# Side-chain replacements in a nanobody against a bacterial heme-binding protein

Target, a bacterial heme-binding protein: MKLCRYIDNLLFVLCLGAAQALHASDVVSSQNIGMELAQDIAYESVLACRKDGYSVSAVVVDRYGILRAALRDDLAARFTLEIAERKANMTVMSWSDSGEFRELRQDIRPELNHIDGLIVMVGGVKITSGGYNLGAVGVSGAPGGELDAACARQALENLSERIEFAIE

Starting nanobody: QWQLVESGGGLVQAGGSLRLSCTASGFTFENFGMGWYRQTAGNEREWVALIFPIGFIIYADSVKGRFTISRDNAKNTVYLQMNSLKPEDTAVYYCTAFGSSSKGKAIEYWGQGTPVTVSS

A model of the two together, with the target as the first chain:
């Protein structure tokens, strides 16, 4: 009786452990930006540029380069929305601000600029929290990509507490 | 301190194959683009193949169909499989890592280089 009960308990524990291990490898989790934070970053980017007299588009994409929020200011030119998205896509693809990437990789810029959905131009900025890449914001419509990027960075600074505490 | 250590270079006959390896340490490997450049005497380094953090790959026209870049994030290693080697592929091959800091500052690391000689 004691030996049978001891063996049964040991076998039961081993079976449970094996089943749990087989399930753990089929699912992955990742941190990604939520819609409301993305919307507010895009809006703050537009407002930062307005303060300097520029009408821009601002686009936030998630860590996979999928659109989360897009805003075109009333006077921003027709294609600034597409260009802003493509700057953000370049940023998440490289995990680098698009201006820094452009500076380092001028030699491959012609190859990358032939790819739909990407553009190697200044104006894309990483969104990071606690070592996680949450996505990127792209801005287009100021008189130079450095001014576009400054609007994005000002938006991230304005929202820095929300971004910092987004991942506890 | 960051480190990039290349291996696998050497002398090979035309039509042969080599596999270059570059093992990284001292930075978050999966967040960096990785790649291979090459340099012949008297010329600037030129890009050969790049692999981005999300796995997107580009090749220089001169190596398309012959060279294959890959990365293993678990081993912090990038590879260049070089097939159908030509004398024109003779160069010093450099591993590079590129990315940015959390503050957006550009980061670029280079290995010491590994010589590849393809004899006719």
């Amino acid at each position: 009786m004691k030996l049978c009960r001891y063996i049964d308990n040991l076998l039961f524990v081993l079976c449970l452990g094996a089943a749990q291990a087989l399930h753990a490898s089929d699912v992955v989790s990742s941190q990604n930006i939520g819609m409301e934070l993305a919307q507010d970053i895009a809006y703050e980017s537009v407002l930062a540029c307005r303060k300097d007299g520029y009408s821009v588009s601002a686009v936030v994409v998630d860590r996979y380069g999928i659109l989360r929020a897009a805003l075109r200011d009333d006077l921003a030119a027709r294609f600034t929305l597409e260009i802003a998205e493509r700057k953000a896509n370049m940023t998440v693809m490289s995990w680098s601000d698009s201006g820094e990437f452009r500076e380092l990789r001028q030699d491959i810029r012609p190859e990358l600029n032939h790819i739909d959905g990407l553009i190697v131009m200044v104006g894309g900025v990483k969104i990071t929290s606690g070592g996680y890449n949450l996505g990127a914001v792209g801005v287009s419509g100021a008189p130079g990509g450095e001014l576009d990027a400054a609007c994005a960075r000002q938006a991230l600074e304005n929202l820095s507490e929300r971004i910092e505490f987004a991942i506890e | 301190q960051w480190q990039l250590v290349e291996s696998g270079g050497g002398l090979v006959q035309a039509g042969g194959s080599l596999r270059l390896s570059c093992t990284a340490s001292g930075f978050t490997f999966e967040n960096f683009g990785m790649g291979w450049y090459r340099q012949t005497a008297g010329n600037e380094r030129e890009w050969v193949a790049l692999i981005f953090p999300i796995g997107f790959i580009i090749y220089a026209d001169s190596v398309k169909g012959r060279f294959t870049i890959s990365r293993d994030n678990a081993k912090n290693t990038v590879y260049l499989q070089m097939n159908s080697l030509k004398p024109e592929d003779t160069a010093v091959y450099y591993c590079t890592a590129f990315g940015s800091s959390s503050k957006g500052k550009a980061i670029e690391y280079w290995g010491q280089g590994t010589p590849v000689t393809v004899s006719s």

The site combined a hydrophobic patch (target M93, F101, I108, L112 and I115), a helical stretch bearing charges (E100, R105, D107 and E111), and a loop around W95. The nanobody covered the patch with CDR2, met target D107 and E111 with its framework, and laid CDR3 along the loop and helix. Numbering is sequential along each chain and follows no antibody scheme.

All structures and affinity changes here were computed, and none was measured. Each variant was made from the template, meaning the best design up to that point.

## CDR1 and the loops around target M93 and W95

E30→L in CDR1 with G99→T in CDR3 gave much lower predicted affinity. Binder E30 had made no lasting contact, and G99 had only grazed target S96 and L104. The variant could not be placed reliably, so its contacts were unknown. Glycine may have allowed a backbone shape that threonine disfavors.

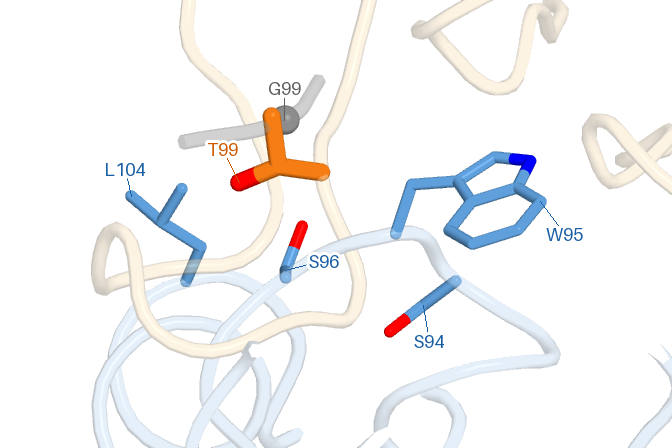
G99→T overlaid on the template's pose near target S94, W95, S96 and L104, with the old residue gray, the new orange and the target blue. The close-ups each come from a single predicted structure, whose polar contacts are dashed; a bond that most other predictions lack is treated as absent in the text.

Predicted affinity was also far lower when G99→T came with S101→T. Binder S101 had lightly touched target K126, and no dependable complex emerged. The shared G99→T was the natural suspect, though it was never tested alone.

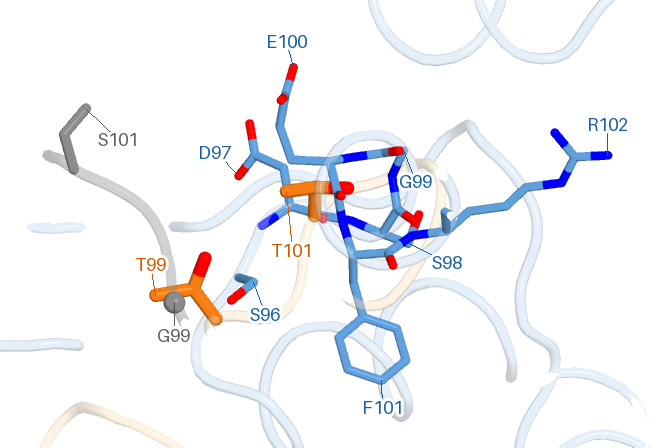
S101→T and G99→T overlaid on the template's pose beside target S96 through R102.

Pairing E30→L with S100→R lowered predicted affinity sharply. Binder S100 had hydrogen-bonded to the backbone of target W95 and rested against S96. Arginine was perhaps too long for so close an approach, but the variant's placement was too uncertain to tell.

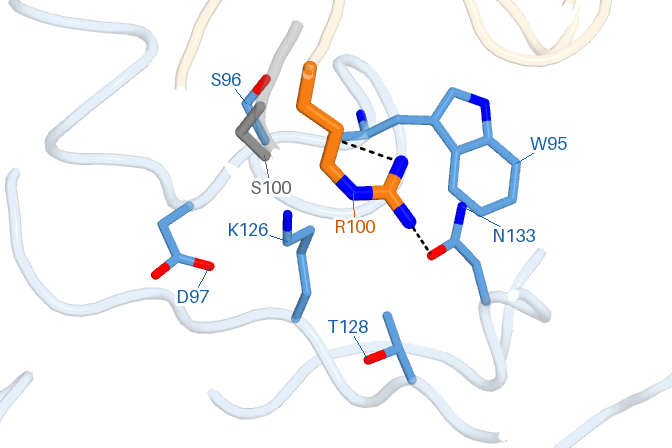
S100→R near target W95, S96, D97 and K126.

N31→D in CDR1 with F56→L in CDR2 raised predicted affinity, and this variant became the template. Like the asparagine, D31 skimmed target S94, W95 and N133, now adding G131. L56 kept the ring's packing against target M93 and I115, suggesting that an aliphatic side chain sufficed there. These small differences did not explain the gain.

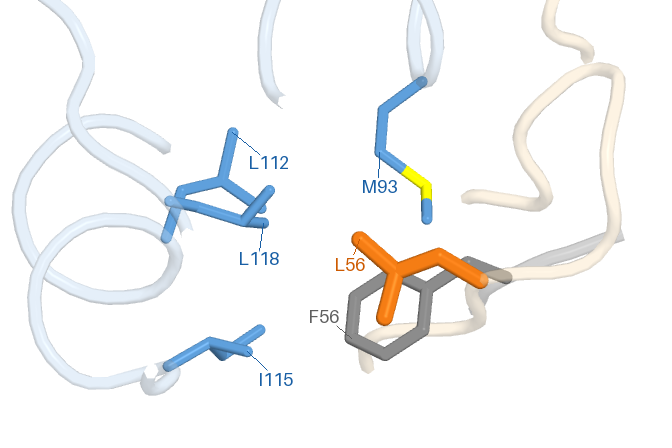
F56→L beside target M93, L112, I115 and L118.

With F98→Q and G99→H in CDR3, predicted affinity fell far below the template's. Binder F98 had lain against target F101 and R105, while G99 had brushed S94 and S96. No reliable pose resulted. Polar glutamine probably suited the target's phenyl ring poorly, and histidine may have crowded the loop.

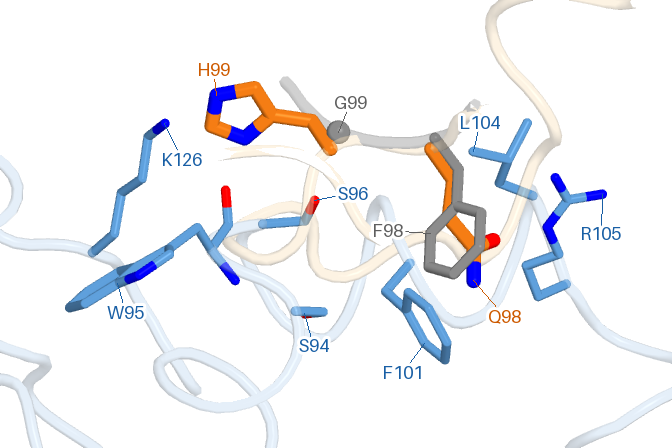
F98→Q and G99→H overlaid on the template's pose near target S96, F101 and R105.

D31→L plus S101→Y also made predicted affinity much lower. Binder D31 had sat loosely near target W95 and N133, and the S101 backbone had hydrogen-bonded to target K126. The new contacts could not be established, but larger, greasier groups may have fitted this partly polar edge badly.

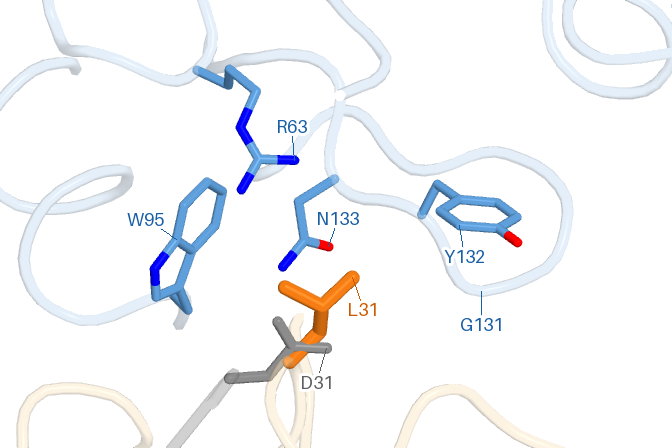
D31→L near target R63, W95 and N133.

The combination of I54→V, A97→D and S100→W had far lower predicted affinity. Binder I54 had packed against target M93, A97 had just reached R105, and S100 had hydrogen-bonded to W95 and K126. There was no trustworthy pose, but tryptophan, like arginine earlier, plausibly needed more room than binder position 100 offered.

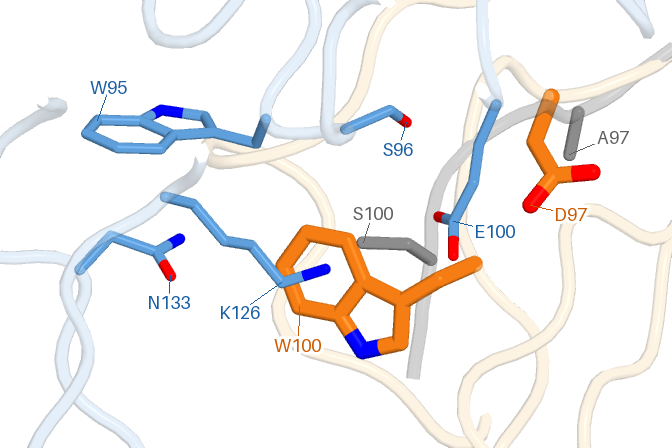
S100→W and A97→D, with target W95, S96, E100 and K126.

Predicted affinity rose with I54→L and S100→G, and both were carried forward. Binder L54 kept target M93 and also reached Y64. G100 gave up serine's contacts for a backbone-to-backbone hydrogen bond with target S94, while binder G104 formed one with target D97. Binder E108 gained packing against target R105, although F52 and P53 lost theirs against S94. Leucine's different branching or a more pliable CDR3 could have been responsible.

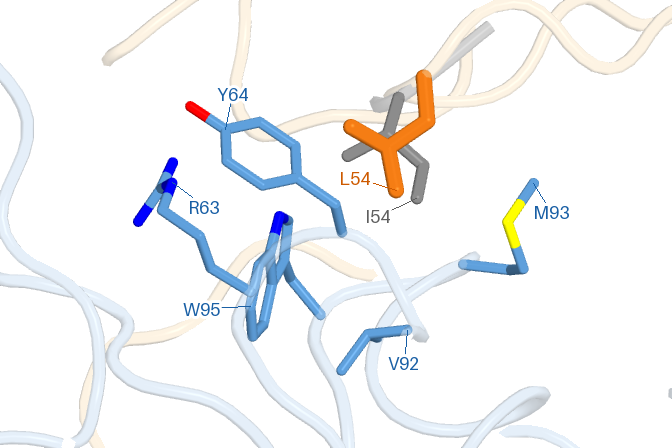
I54→L beside target Y64, V92 and M93.

## CDR3 along the target helix

P53→A in CDR2 with E108→Y in CDR3 left predicted affinity much lower. Proline had fitted against target M93 and W95, which alanine hardly reached. Tyrosine still packed against target R105 and hydrogen-bonded to it, but lacked glutamate's salt bridge and its contact with target L104. A new salt bridge from binder D31 to target R63 apparently did not compensate.

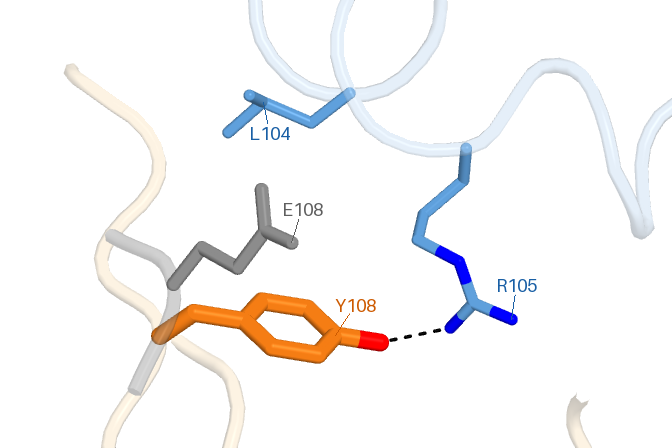
E108→Y beside target L104 and R105.

G33→A in CDR1 with F98→I and K103→S in CDR3 gave higher predicted affinity and became the template. Binder I98 preserved the packing against target F101 and R105, position 33 still had no steady partner, and position 103 still only grazed target D97. The differences lay elsewhere: binder D31 gained a salt bridge to target R63 and packing against W95, and the G100 backbone exchanged target S94 for K126. The loops may have settled differently, though no single replacement could be credited.

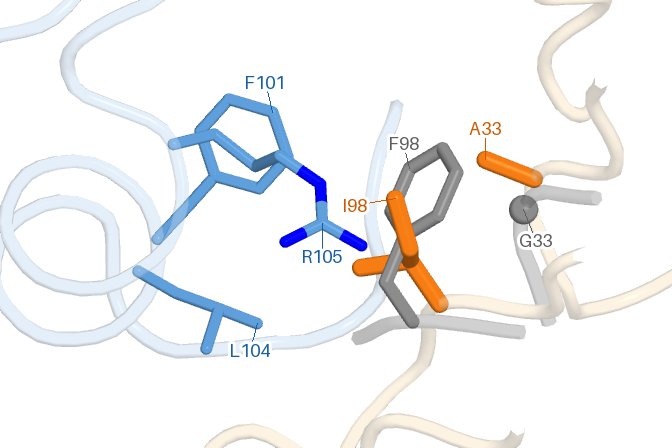
F98→I and G33→A, with target F101, L104 and R105.

A106→K with I107→L brought a large drop in predicted affinity. Binder A106 had nestled against target E100 and L104, hydrogen-bonding to E100 through its backbone. Lysine kept only L104, despite the nearby negative charge, and binder position 107 lost its faint touch on that leucine. The binder's Y37 packing, K64 salt bridge and T96 hydrogen bond also disappeared, suggesting a wider shift.

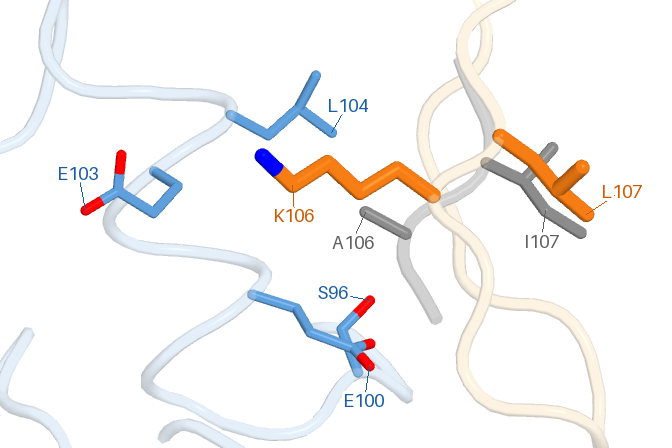
A106→K and I107→L near target E100, E103 and L104.

For G104→R, A106→W and I107→W together, predicted affinity was far lower. Arginine lost glycine's backbone bond to target D97. W106 packed against target S96, F101 and L104 but gave up the bond to E100, and W107 stayed peripheral. Bonds from the binder's backbone to target K126 and T128 also vanished, so the added bulk seemed to have displaced CDR3.

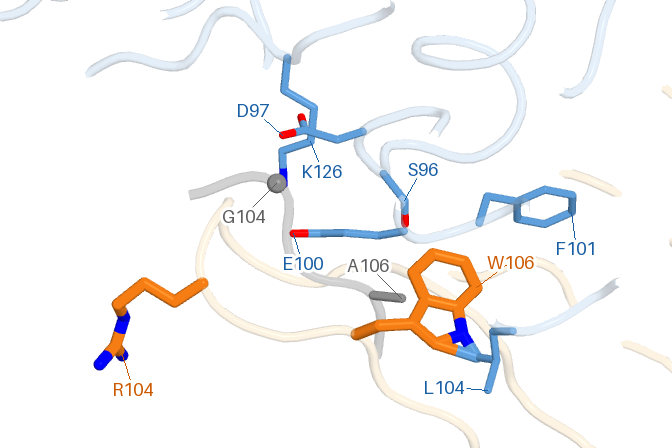
A106→W and G104→R near target D97, E100, F101 and L104.

## Loop backbones and the target strand

P53→A combined with I98→P lowered predicted affinity greatly. Binder A53 retained target M93 and bonded to its backbone, but lost W95. P98 no longer packed against target F101 or R105, and CDR3 lost backbone bonds to target W95, K126 and T128. Proline's constrained ring may have redirected the loop.

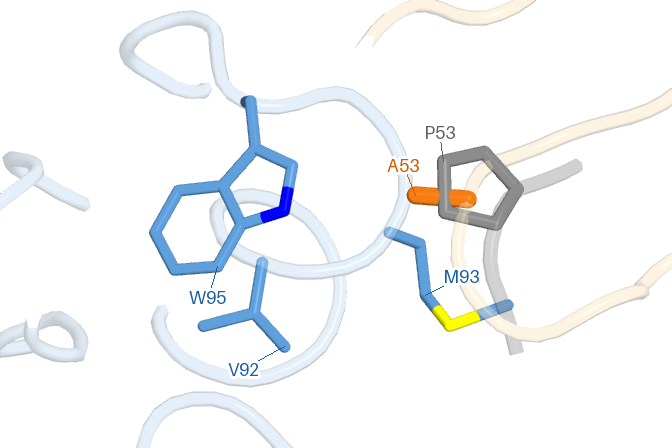
P53→A beside target V92, M93 and W95.

G99→I with A106→G likewise gave much lower predicted affinity. Isoleucine merely brushed target S96, adding no real packing, while glycine lost alanine's hold on target E100 and most of its contact with L104. CDR3 backbone bonds to target W95 and T128 went too. Alanine thus looked well sized for binder position 106, although neither larger nor smaller residues were tested alone.

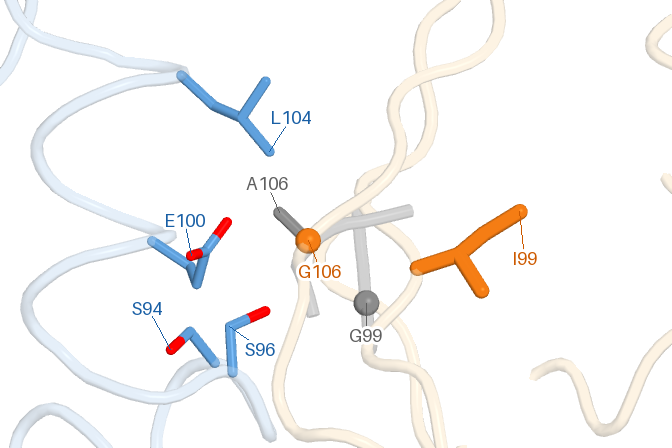
A106→G and G99→I near target S94, S96, E100 and L104.

## The hydrophobic patch and its charged neighbors

Predicted affinity dropped steeply with L54→K and S101→E. Binder L54 had covered target Y64 and M93, and the S101 backbone had bonded to target K126. The variant had no convincing pose. A charge against that nonpolar surface was probably costly, and any attraction between glutamate and K126 did not make up for it.

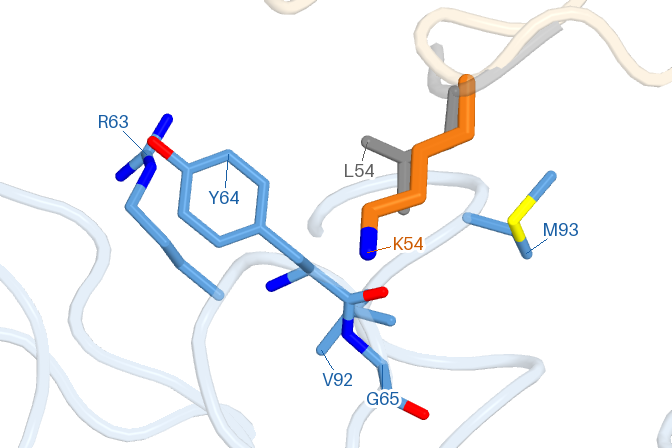
L54→K overlaid on the template's pose near target R63, Y64 and M93.

D31→N with E108→W resulted in far lower predicted affinity. Both binder acids had formed salt bridges, D31 with target R63 and E108 with target R105. The new arrangement was unresolved, but neither neutral replacement could supply that charge pairing.

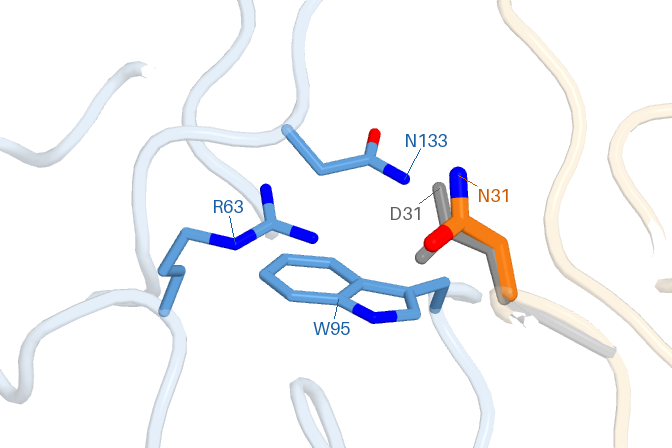
D31→N overlaid on the template's pose near target R63, W95 and N133.

In CDR2, F52→H with L56→F made predicted affinity much lower. Binder F52 had spanned target M93, F101 and L112, with L56 against I115. No reliable complex was obtained. Since the starting design had accommodated F56, the more polar histidine in the hydrophobic patch was the likelier cause.

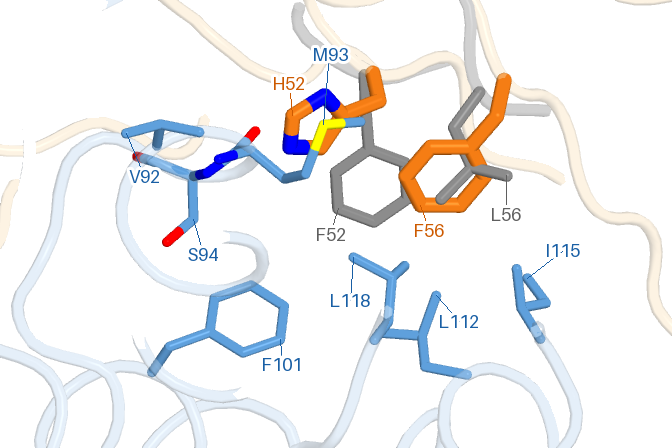
F52→H and L56→F overlaid on the template's pose near target M93, F101, L112 and I115.

I98→E with E108→Y put predicted affinity far below the template's. Binder E98 kept the packing against target F101 and R105 and took over the R105 salt bridge, while Y108 retained only target L104. Binder Y37, W47 and T96 lost contacts with target D107, E111 and R105, respectively. Moving the acid next to a phenyl ring may have carried a cost for shedding its water.

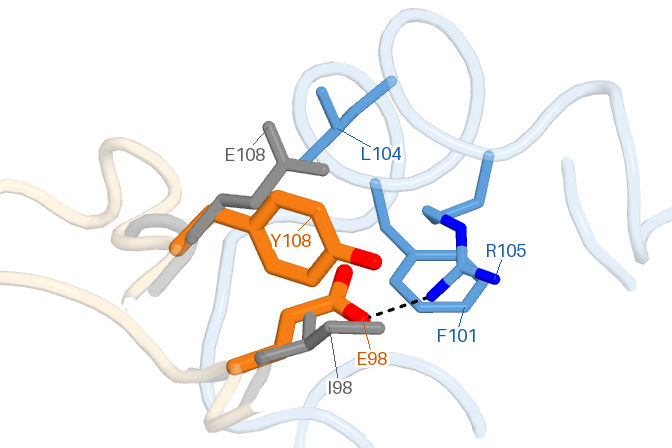
I98→E and E108→Y beside target F101, L104 and R105.

## What the predictions favored at this site

The best design carried N31→D, G33→A, I54→L, F56→L, F98→I, S100→G and K103→S. Its predicted affinity was much higher than the starting nanobody's, and its interface was modelled with confidence.

Final sequence: QWQLVESGGGLVQAGGSLRLSCTASGFTFEDFAMGWYRQTAGNEREWVALIFPLGLIIYADSVKGRFTISRDNAKNTVYLQMNSLKPEDTAVYYCTAIGGSSSGKAIEYWGQGTPVTVSS

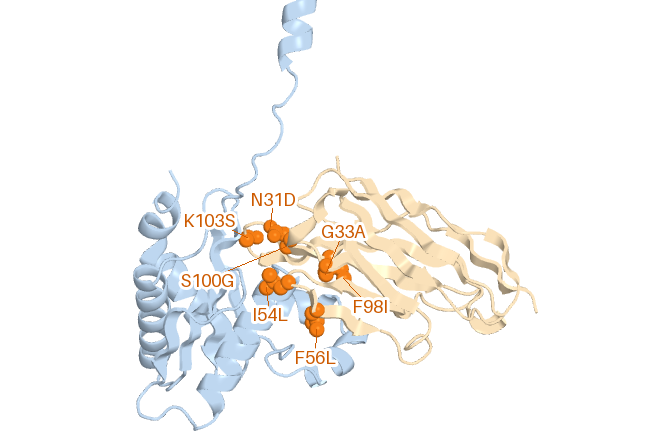
The final complex, with the target pale blue, the binder pale orange and side chains that differ from the start as orange spheres.

The predictions favored a hydrophobic binder center: F52 against target M93, F101 and L112, P53 against M93 and W95, and aliphatic L50, L54, L56, I58 and I98 around them. They also favored complementary charges at the edges, with binder D31, E108 and K64 facing target R63, R105 and E111, respectively. Framework aromatics Y37 and W47 lay against the target helix, though they, like L50, I58 and K64, were never varied.

In CDR3, the preference was for small residues at binder positions 99 to 102, 104 and 106, where the loop's backbone bonded to target W95, D97, E100, K126 and T128. The predictions argued against bulk in that stretch, polar or charged groups at binder 52, 54 and 98, proline at 98, and removing P53 or the acids at 31 and 108. Because replacements always came in groups, each single-position preference remained an inference.